# Reading a nanobody interface with holo-[acyl-carrier-protein] synthase

The target, holo-[acyl-carrier-protein] synthase from Paenibacillus: MIRGIGMDLVSISFVEQMLEKCGELFVQQYYSMEERELFACKKRHAEHFLAGRFAAKEALLKAIGTGMNCELDWNELEFLNHPGGQPYLVRSRSLEPYVQQQDSIHVSISHHGDYAAAFIIIESSQ

The starting nanobody: EVQLVESGGGLVQPGRSLTLSCAASGFTVRNRFMGWYRQAPGKQRELVAAIARSAIRYADSVKGRFTISRDNAKNSIYLQMNSLRPEDTALYYCARIIPFGNQELFVWGQGTQVTVSS

In silico complex, binder last:
Amino acid sequence: MIRGIGMDLVSISFVEQMLEKCGELFVQQYYSMEERELFACKKRHAEHFLAGRFAAKEALLKAIGTGMNCELDWNELEFLNHPGGQPYLVRSRSLEPYVQQQDSIHVSISHHGDYAAAFIIIESSQ
Amino acid sequence: EVQLVESGGGLVQPGRSLTLSCAASGFTVRNRFMGWYRQAPGKQRELVAAIARSAIRYADSVKGRFTISRDNAKNSIYLQMNSLRPEDTALYYCARIIPFGNQELFVWGQGTQVTVSS
Repeated sequence: MIRGIGMDLVSISFVEQMLEKCGELFVQQYYSMEERELFACKKRHAEHFLAGRFAAKEALLKAIGTGMNCELDWNELEFLNHPGGQPYLVRSRSLEPYVQQQDSIHVSISHHGDYAAAFIIIESSQ
Repeated sequence: EVQLVESGGGLVQPGRSLTLSCAASGFTVRNRFMGWYRQAPGKQRELVAAIARSAIRYADSVKGRFTISRDNAKNSIYLQMNSLRPEDTALYYCARIIPFGNQELFVWGQGTQVTVSS
């Protein structure tokens, strides 16, 4: 059973503007330490990476139904990749009020032009 | 209801100090991206200081004179303003800063006036 669906589009230019205006404040507020380490290794597509993760986090909030609700710390929402490149959400204690332990969270991230898109499905075993 | 209420503004002489306070309600300030902005007559609102989870940033014009801080127990942020100059005269706003939906969104307080004049 699907418990929630979220989709979001994030402008890569917007992420570039936030990096210029806020620098380390932006990345430390919105990205986990592991995500920031991955970002630091990027030479060409760092802003695409950040925009994709930002879109995934916005999509997750939509799927949960909180929108801009500020009870979640965004830097504790962590999206990594399996060895084959498929993105996934690292389950953390901060998610416990919003998703059940047995729920599956499906993630897709894509980029085209100035946009990163993310799609989240929260699926119950029931 | 989400609200920000500033206090502590006033008229002071150059070289003196003021502490601005911002009390939040409807959300907790813990780990939130917040800041102090100011707007002088005829100018655009500008960032003075921002605080995020563990990082702090100051405008160049106030570095070494102003200090932003957060008190989670009082659900408040503060701006300690030392060595005030006439150029610091402005309406000071507390803000919660929310990058979302491809734009920078804000929750603003009503502002508190700081006037530095001899």

The target's site is mostly helical. It includes a hydrophobic patch (Phe14, Met18, Phe26, Tyr30, Phe54), a stretch bearing Leu25, Gln28 and Gln29, a strand from Leu9 to Ser11, and the loop residues Met68 and Asp73. Numbering is sequential along each chain, not by an antibody scheme.

All structures here are modelled, and every effect on binding is a computed judgment of the interface rather than a measurement. Each variant is built on and compared with the baseline, the best design so far.

## Pro99Phe

What happens when phenylalanine replaces this CDR3 proline?

Prediction: Computed binding goes up sharply, and the variant becomes the baseline. Proline touches target Phe14, Met18 and Tyr30. Phenylalanine keeps these, adds Cys22 and Phe26, and forms a backbone hydrogen bond to Tyr30. Fuller coverage of the hydrophobic patch probably helps, although contacts also shift in CDR1 and CDR2.

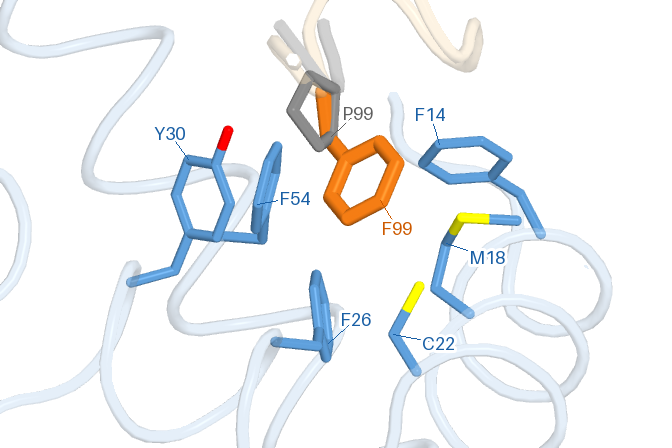
Pro99Phe, with the old side chain gray, the new one orange, and target residues including Phe14, Phe26 and Tyr30 blue. Each close-up shows one of several predicted models, with close polar atoms joined by dashes; a bond that most other predictions lack is treated as absent in the text.

## Arg57Met/Gly101Tyr

How do methionine in CDR2 and tyrosine in CDR3 fare together?

Prediction: The pair comes out behind. Met57 still touches target Leu25 but lacks arginine's hydrogen bonds to the Lys21 and Cys22 backbone. Tyr101 keeps the backbone bond to target Glu58 and adds packing against Asp8, Glu58 and Lys62. Either the lost bonds or a bulky ring among charged residues could be responsible.

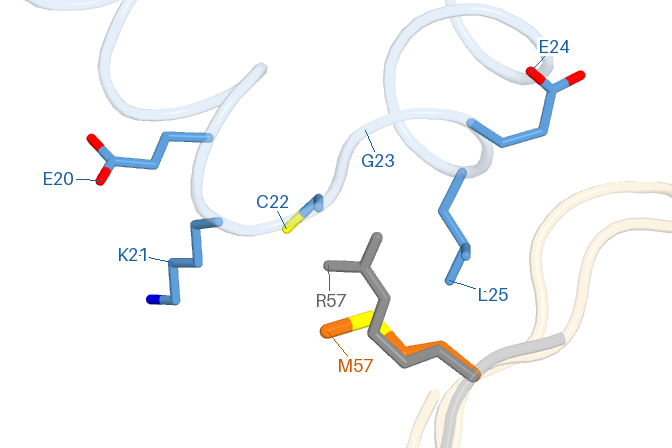
Arg57Met beside target Lys21, Cys22 and Leu25.

## Ala52Phe

What does a large ring do at this CDR2 position?

Prediction: Computed binding goes down. Alanine rests against target Leu25, whereas phenylalanine meets Gln28 and Gln29. Binder Asn31 loses its backbone bond to target Gln29, and binder Arg53 loses target Asn75, suggesting that the ring displaces its neighbours.

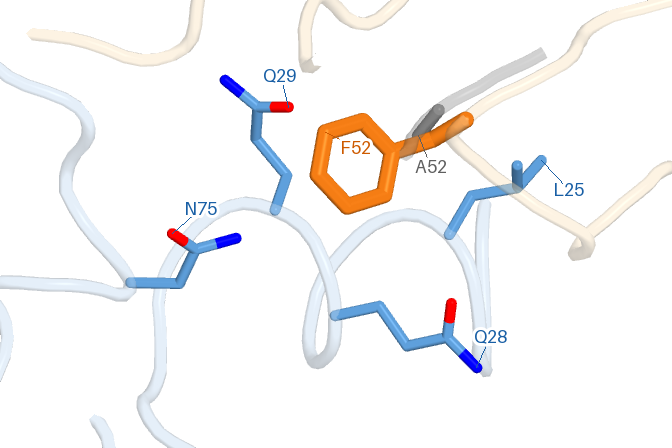
Ala52Phe near target Leu25, Gln28, Gln29 and Asn75.

## Phe99Ile/Glu104Gln

What follows from a branched side chain and a neutral amide in CDR3?

Prediction: This variant comes out ahead, and both replacements enter the baseline. Ile99 stays on the target's hydrophobic patch, exchanging Cys22 for Phe54. Gln104 gives up glutamate's salt bridge to target Lys21 and lies against Met18. A better fit around the patch is plausible, but neither replacement is tested alone.

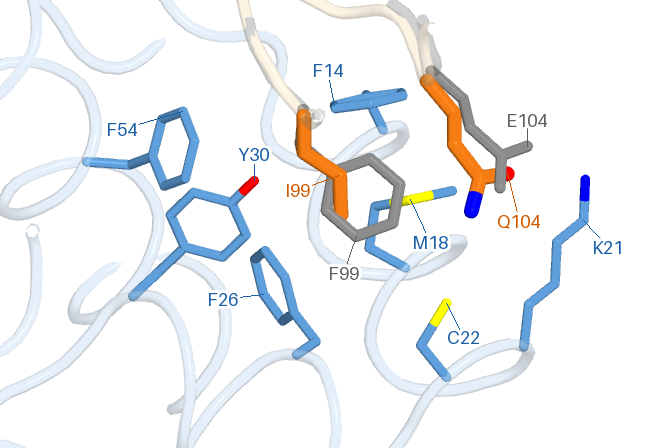
Phe99Ile/Glu104Gln with target Met18, Lys21, Tyr30 and Phe54.

## Arg57Gln/Ile99Phe

What if glutamine enters CDR2 while phenylalanine returns to CDR3?

Prediction: Computed binding falls. Gln57 retains the bond to the target's Lys21 backbone and contact with Leu25, but loses Cys22. Phe99 trades target Phe54 for Cys22, and binder Gln104 leaves target Met18. Both replacements may contribute.

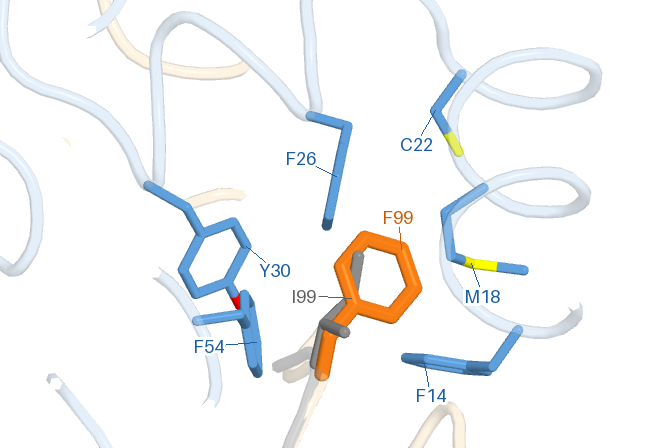
Ile99Phe among target Met18, Cys22, Phe26 and Phe54.

## Ser54Gly/Ala55Val

How does shrinking one CDR2 residue and enlarging the next work out?

Prediction: Computed binding rises, making this the new baseline. Gly54 has no stable target contact, and the hydrogen bonds from binder Ser54 and the Ala55 backbone to target Gln28 disappear. Val55 touches target Glu24, Leu25 and Gln28, as alanine does. The contacts alone do not explain the gain; valine may pack more fully, or glycine may ease the loop's turn.

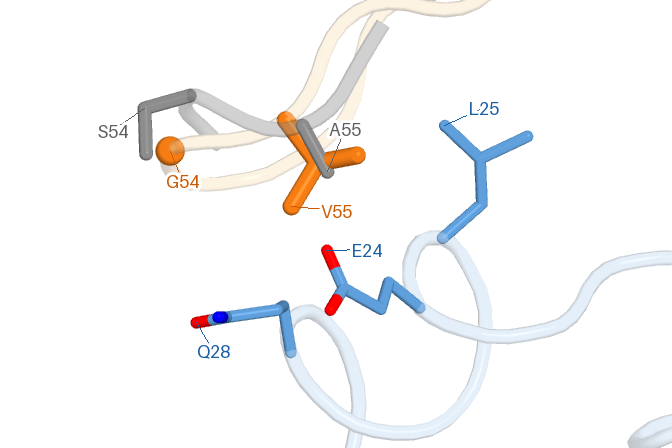
Ser54Gly/Ala55Val alongside target Glu24, Leu25 and Gln28.

## Asn31His/Phe33Gln

What is the effect of histidine and glutamine in CDR1?

Prediction: The variant lands far behind, with no reliable placement on the target. In the baseline, the Asn31 backbone bonds to target Gln29, and Phe33 covers target Cys22, Leu25 and Gln29. Exchanging that ring for a polar amide may remove important packing, though histidine could also be at fault.

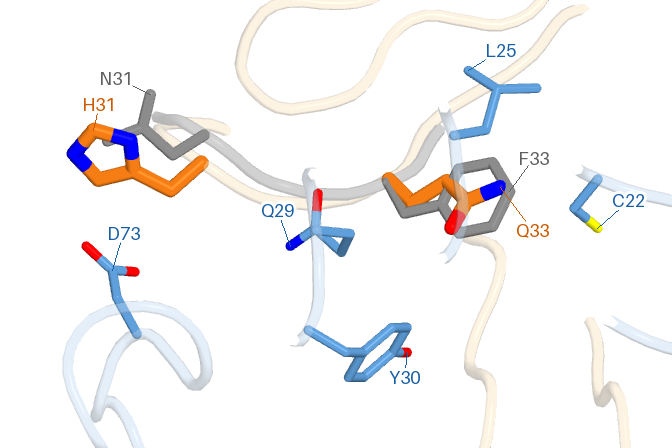
Asn31His/Phe33Gln laid onto the baseline's pose, near target Leu25, Gln29 and Asp73.

## Arg53Lys

Does it matter which positive residue occupies this CDR2 position?

Prediction: Computed binding is about level, and the baseline keeps arginine. Lysine preserves the interactions with target Gln29 and Asn75 but loses the Asp73 salt bridge, while binder Leu105 leaves target Met68. That salt bridge therefore seems dispensable here.

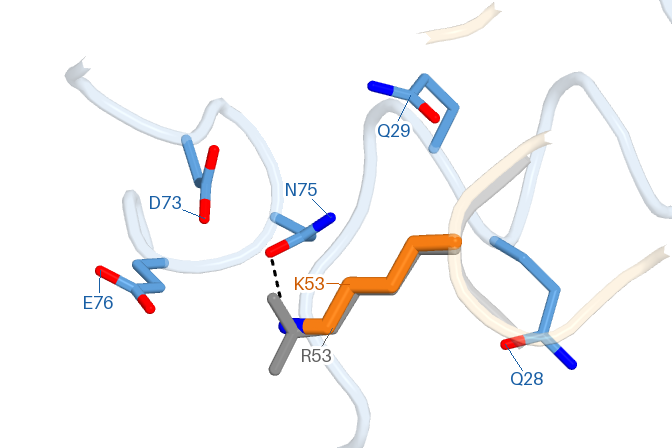
Arg53Lys with target Gln29, Asp73 and Asn75.

## Ile99Met

How does an unbranched hydrophobic residue compare in CDR3?

Prediction: Methionine comes out behind. It touches the same target residues as isoleucine, including Phe54, and keeps the backbone bond to Tyr30, so reaching those partners is not enough. Its flexibility may be a cost, as may the lost contact between binder Asn102 and target Phe14.

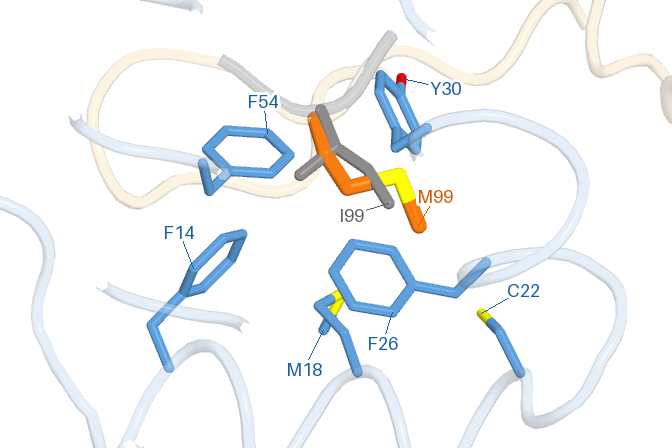
Ile99Met among target Phe14, Met18, Tyr30 and Phe54.

## Arg53Tyr/Phe100Ile

What happens when CDR2 gains a ring and CDR3 gives one up?

Prediction: Computed binding drops steeply. Tyr53 keeps a hydrogen bond to target Asn75 but loses the Asp73 salt bridge and the backbone bond to Gln29. Binder Asn31 and Ala52 also lose their hold on that glutamine. Ile100 retains target Met68 and Trp74 but misses Glu58 and Gly67. Since Arg53Lys tolerates losing the salt bridge, the other losses are likelier causes.

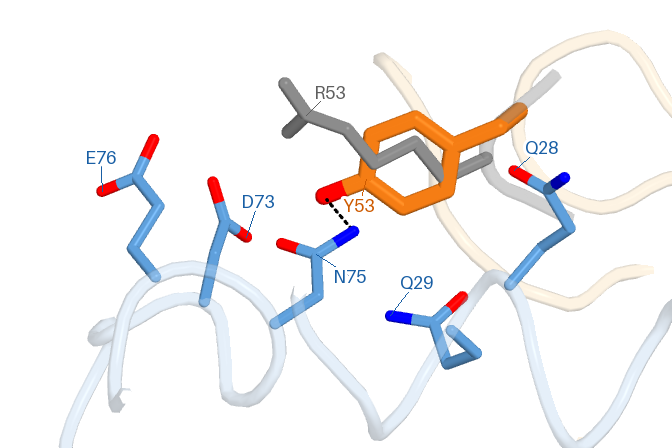
Arg53Tyr near target Gln28, Gln29, Asp73 and Asn75.

## Val55Ala/Ile99Phe

What comes of restoring these earlier CDR2 and CDR3 residues?

Prediction: Together they fall behind the baseline. Ala55 lacks valine's contact with target Gln28, and Phe99 again exchanges target Phe54 for Cys22. Binder Ala50 and Asn102 lose target Leu25 and Phe14, respectively. This fits a preference for valine, isoleucine or both.

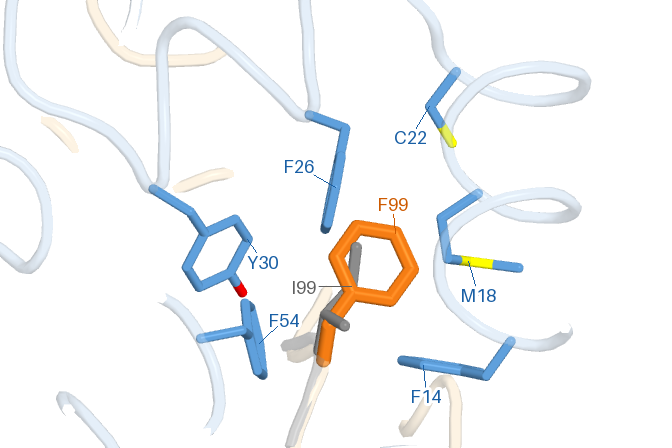
Ile99Phe with target Phe14, Cys22, Tyr30 and Phe54.

## Ala52Met/Asn102Met

How does the design respond to methionine in both CDR2 and CDR3?

Prediction: Computed binding goes far down, and the bound arrangement is uncertain. Baseline Ala52 sits against target Leu25 and Gln29, while Asn102 bonds to the target backbone at Leu9 and Ser11. Methionine might crowd the first site, and it lacks an amide for the second.

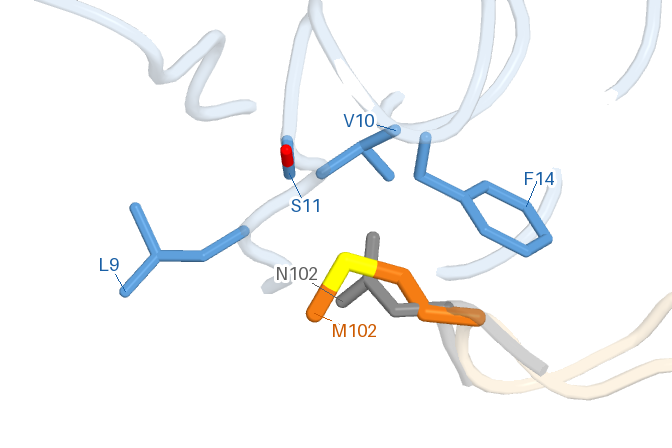
Asn102Met beside target Leu9, Val10, Ser11 and Phe14.

## Phe100Tyr

What does adding a hydroxyl to this CDR3 ring do?

Prediction: Computed binding is essentially unchanged, so phenylalanine stays. Both rings lie against target Glu58, Gly67, Met68 and Trp74. The hydroxyl appears to be accommodated without adding an interaction.

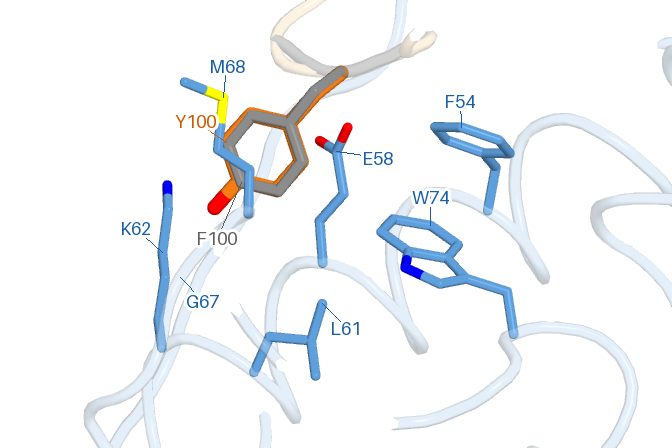
Phe100Tyr among target Glu58, Gly67, Met68 and Trp74.

## Phe33Asn/Gln104Phe

What if CDR1 trades a ring for an amide and CDR3 does the reverse?

Prediction: The result is far behind, and the nanobody cannot be placed with confidence. Baseline Phe33 covers target Cys22, Leu25 and Gln29, while Gln104 touches target Met18 and hydrogen-bonds to Lys21. Asparagine offers less packing surface, and a phenyl ring cannot make that bond, so either could matter.

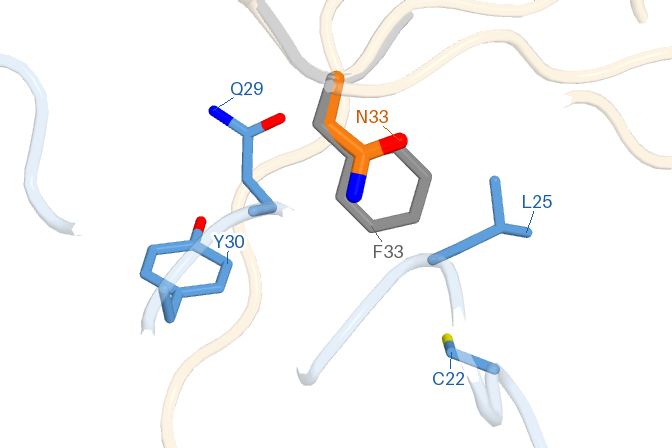
Phe33Asn laid onto the baseline's pose, near target Cys22, Leu25 and Gln29.

## Ile51Met/Ile99Met

How do methionines compare with these CDR2 and CDR3 isoleucines?

Prediction: Computed binding declines. Position 51 only grazes target Leu25 either way. Met99 adds target Cys22 to isoleucine's partners, while binder Asn102 again loses target Phe14. Ile99Met also falls behind alone, so it may account for this result.

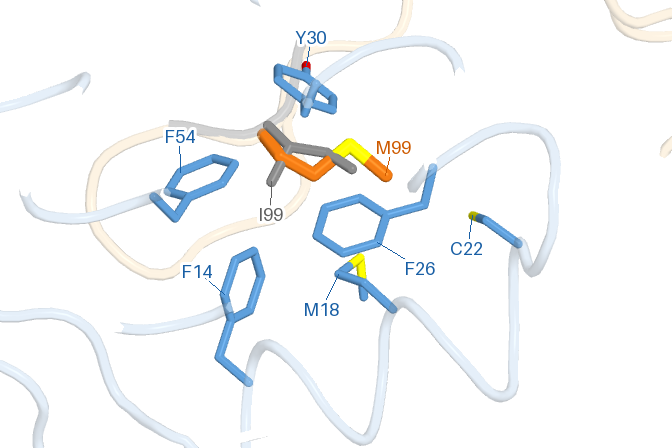
Ile99Met with target Phe14, Cys22, Phe26 and Phe54.

## Asn102Tyr/Gln104Leu

What happens when two CDR3 amides become more hydrophobic residues?

Prediction: This variant comes out far behind, without a dependable bound structure. The replacements remove the amides that bond to the target's Leu9 and Ser11 backbone and to Lys21. Hydrophobic bulk probably cannot substitute for those polar links, though the two effects cannot be separated.

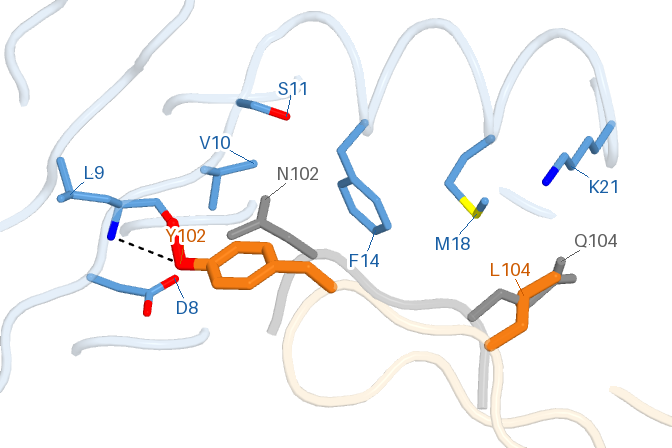
Asn102Tyr/Gln104Leu near target Leu9, Ser11, Met18 and Lys21.

## Ser54Gly/Ala55Val/Pro99Ile/Glu104Gln

The best design overall carries these four replacements. It comes out far ahead of the starting nanobody in the prediction, with a confidently modelled interface.

Its sequence: EVQLVESGGGLVQPGRSLTLSCAASGFTVRNRFMGWYRQAPGKQRELVAAIARGVIRYADSVKGRFTISRDNAKNSIYLQMNSLRPEDTALYYCARIIIFGNQQLFVWGQGTQVTVSS

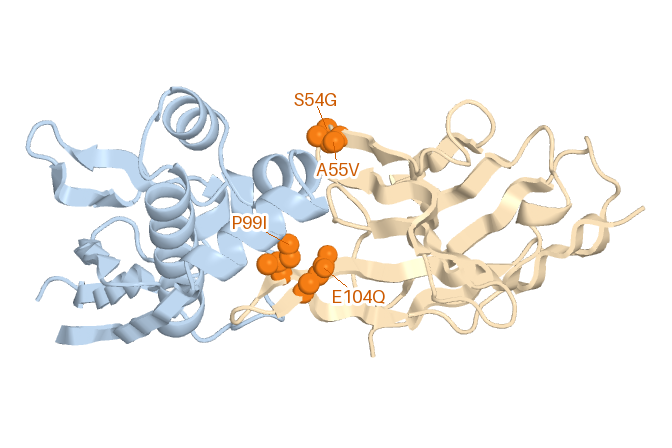
The final complex, with the target pale blue, the binder pale orange, and side chains that differ from the start as orange spheres.

## What this target wants from a binder

The predictions most clearly favor filling the target's hydrophobic patch from binder position 99. Phenylalanine far surpasses proline, while isoleucine beats methionine directly and leads phenylalanine in variants with accompanying replacements. Elsewhere in CDR3, favored designs have phenylalanine or tyrosine at 100 against target Met68 and Trp74, Asn102 bonding to the target strand, and Gln104 beside target Met18 and Lys21.

Around target Leu25 and Gln29, the predictions favor an aromatic Phe33, a small Ala52, Gly54 paired with Val55, and Arg57 reaching the target backbone. Position 53 accepts arginine or lysine. Support for the choices at 33, 54, 55, 57, 102 and 104 comes only from paired replacements.

The predictions disfavor bulk at 52 and methionine at 99 and, less certainly, polar residues at 33, shorter neutral side chains at 57, and hydrophobic substitutes for the amides at 102 and 104.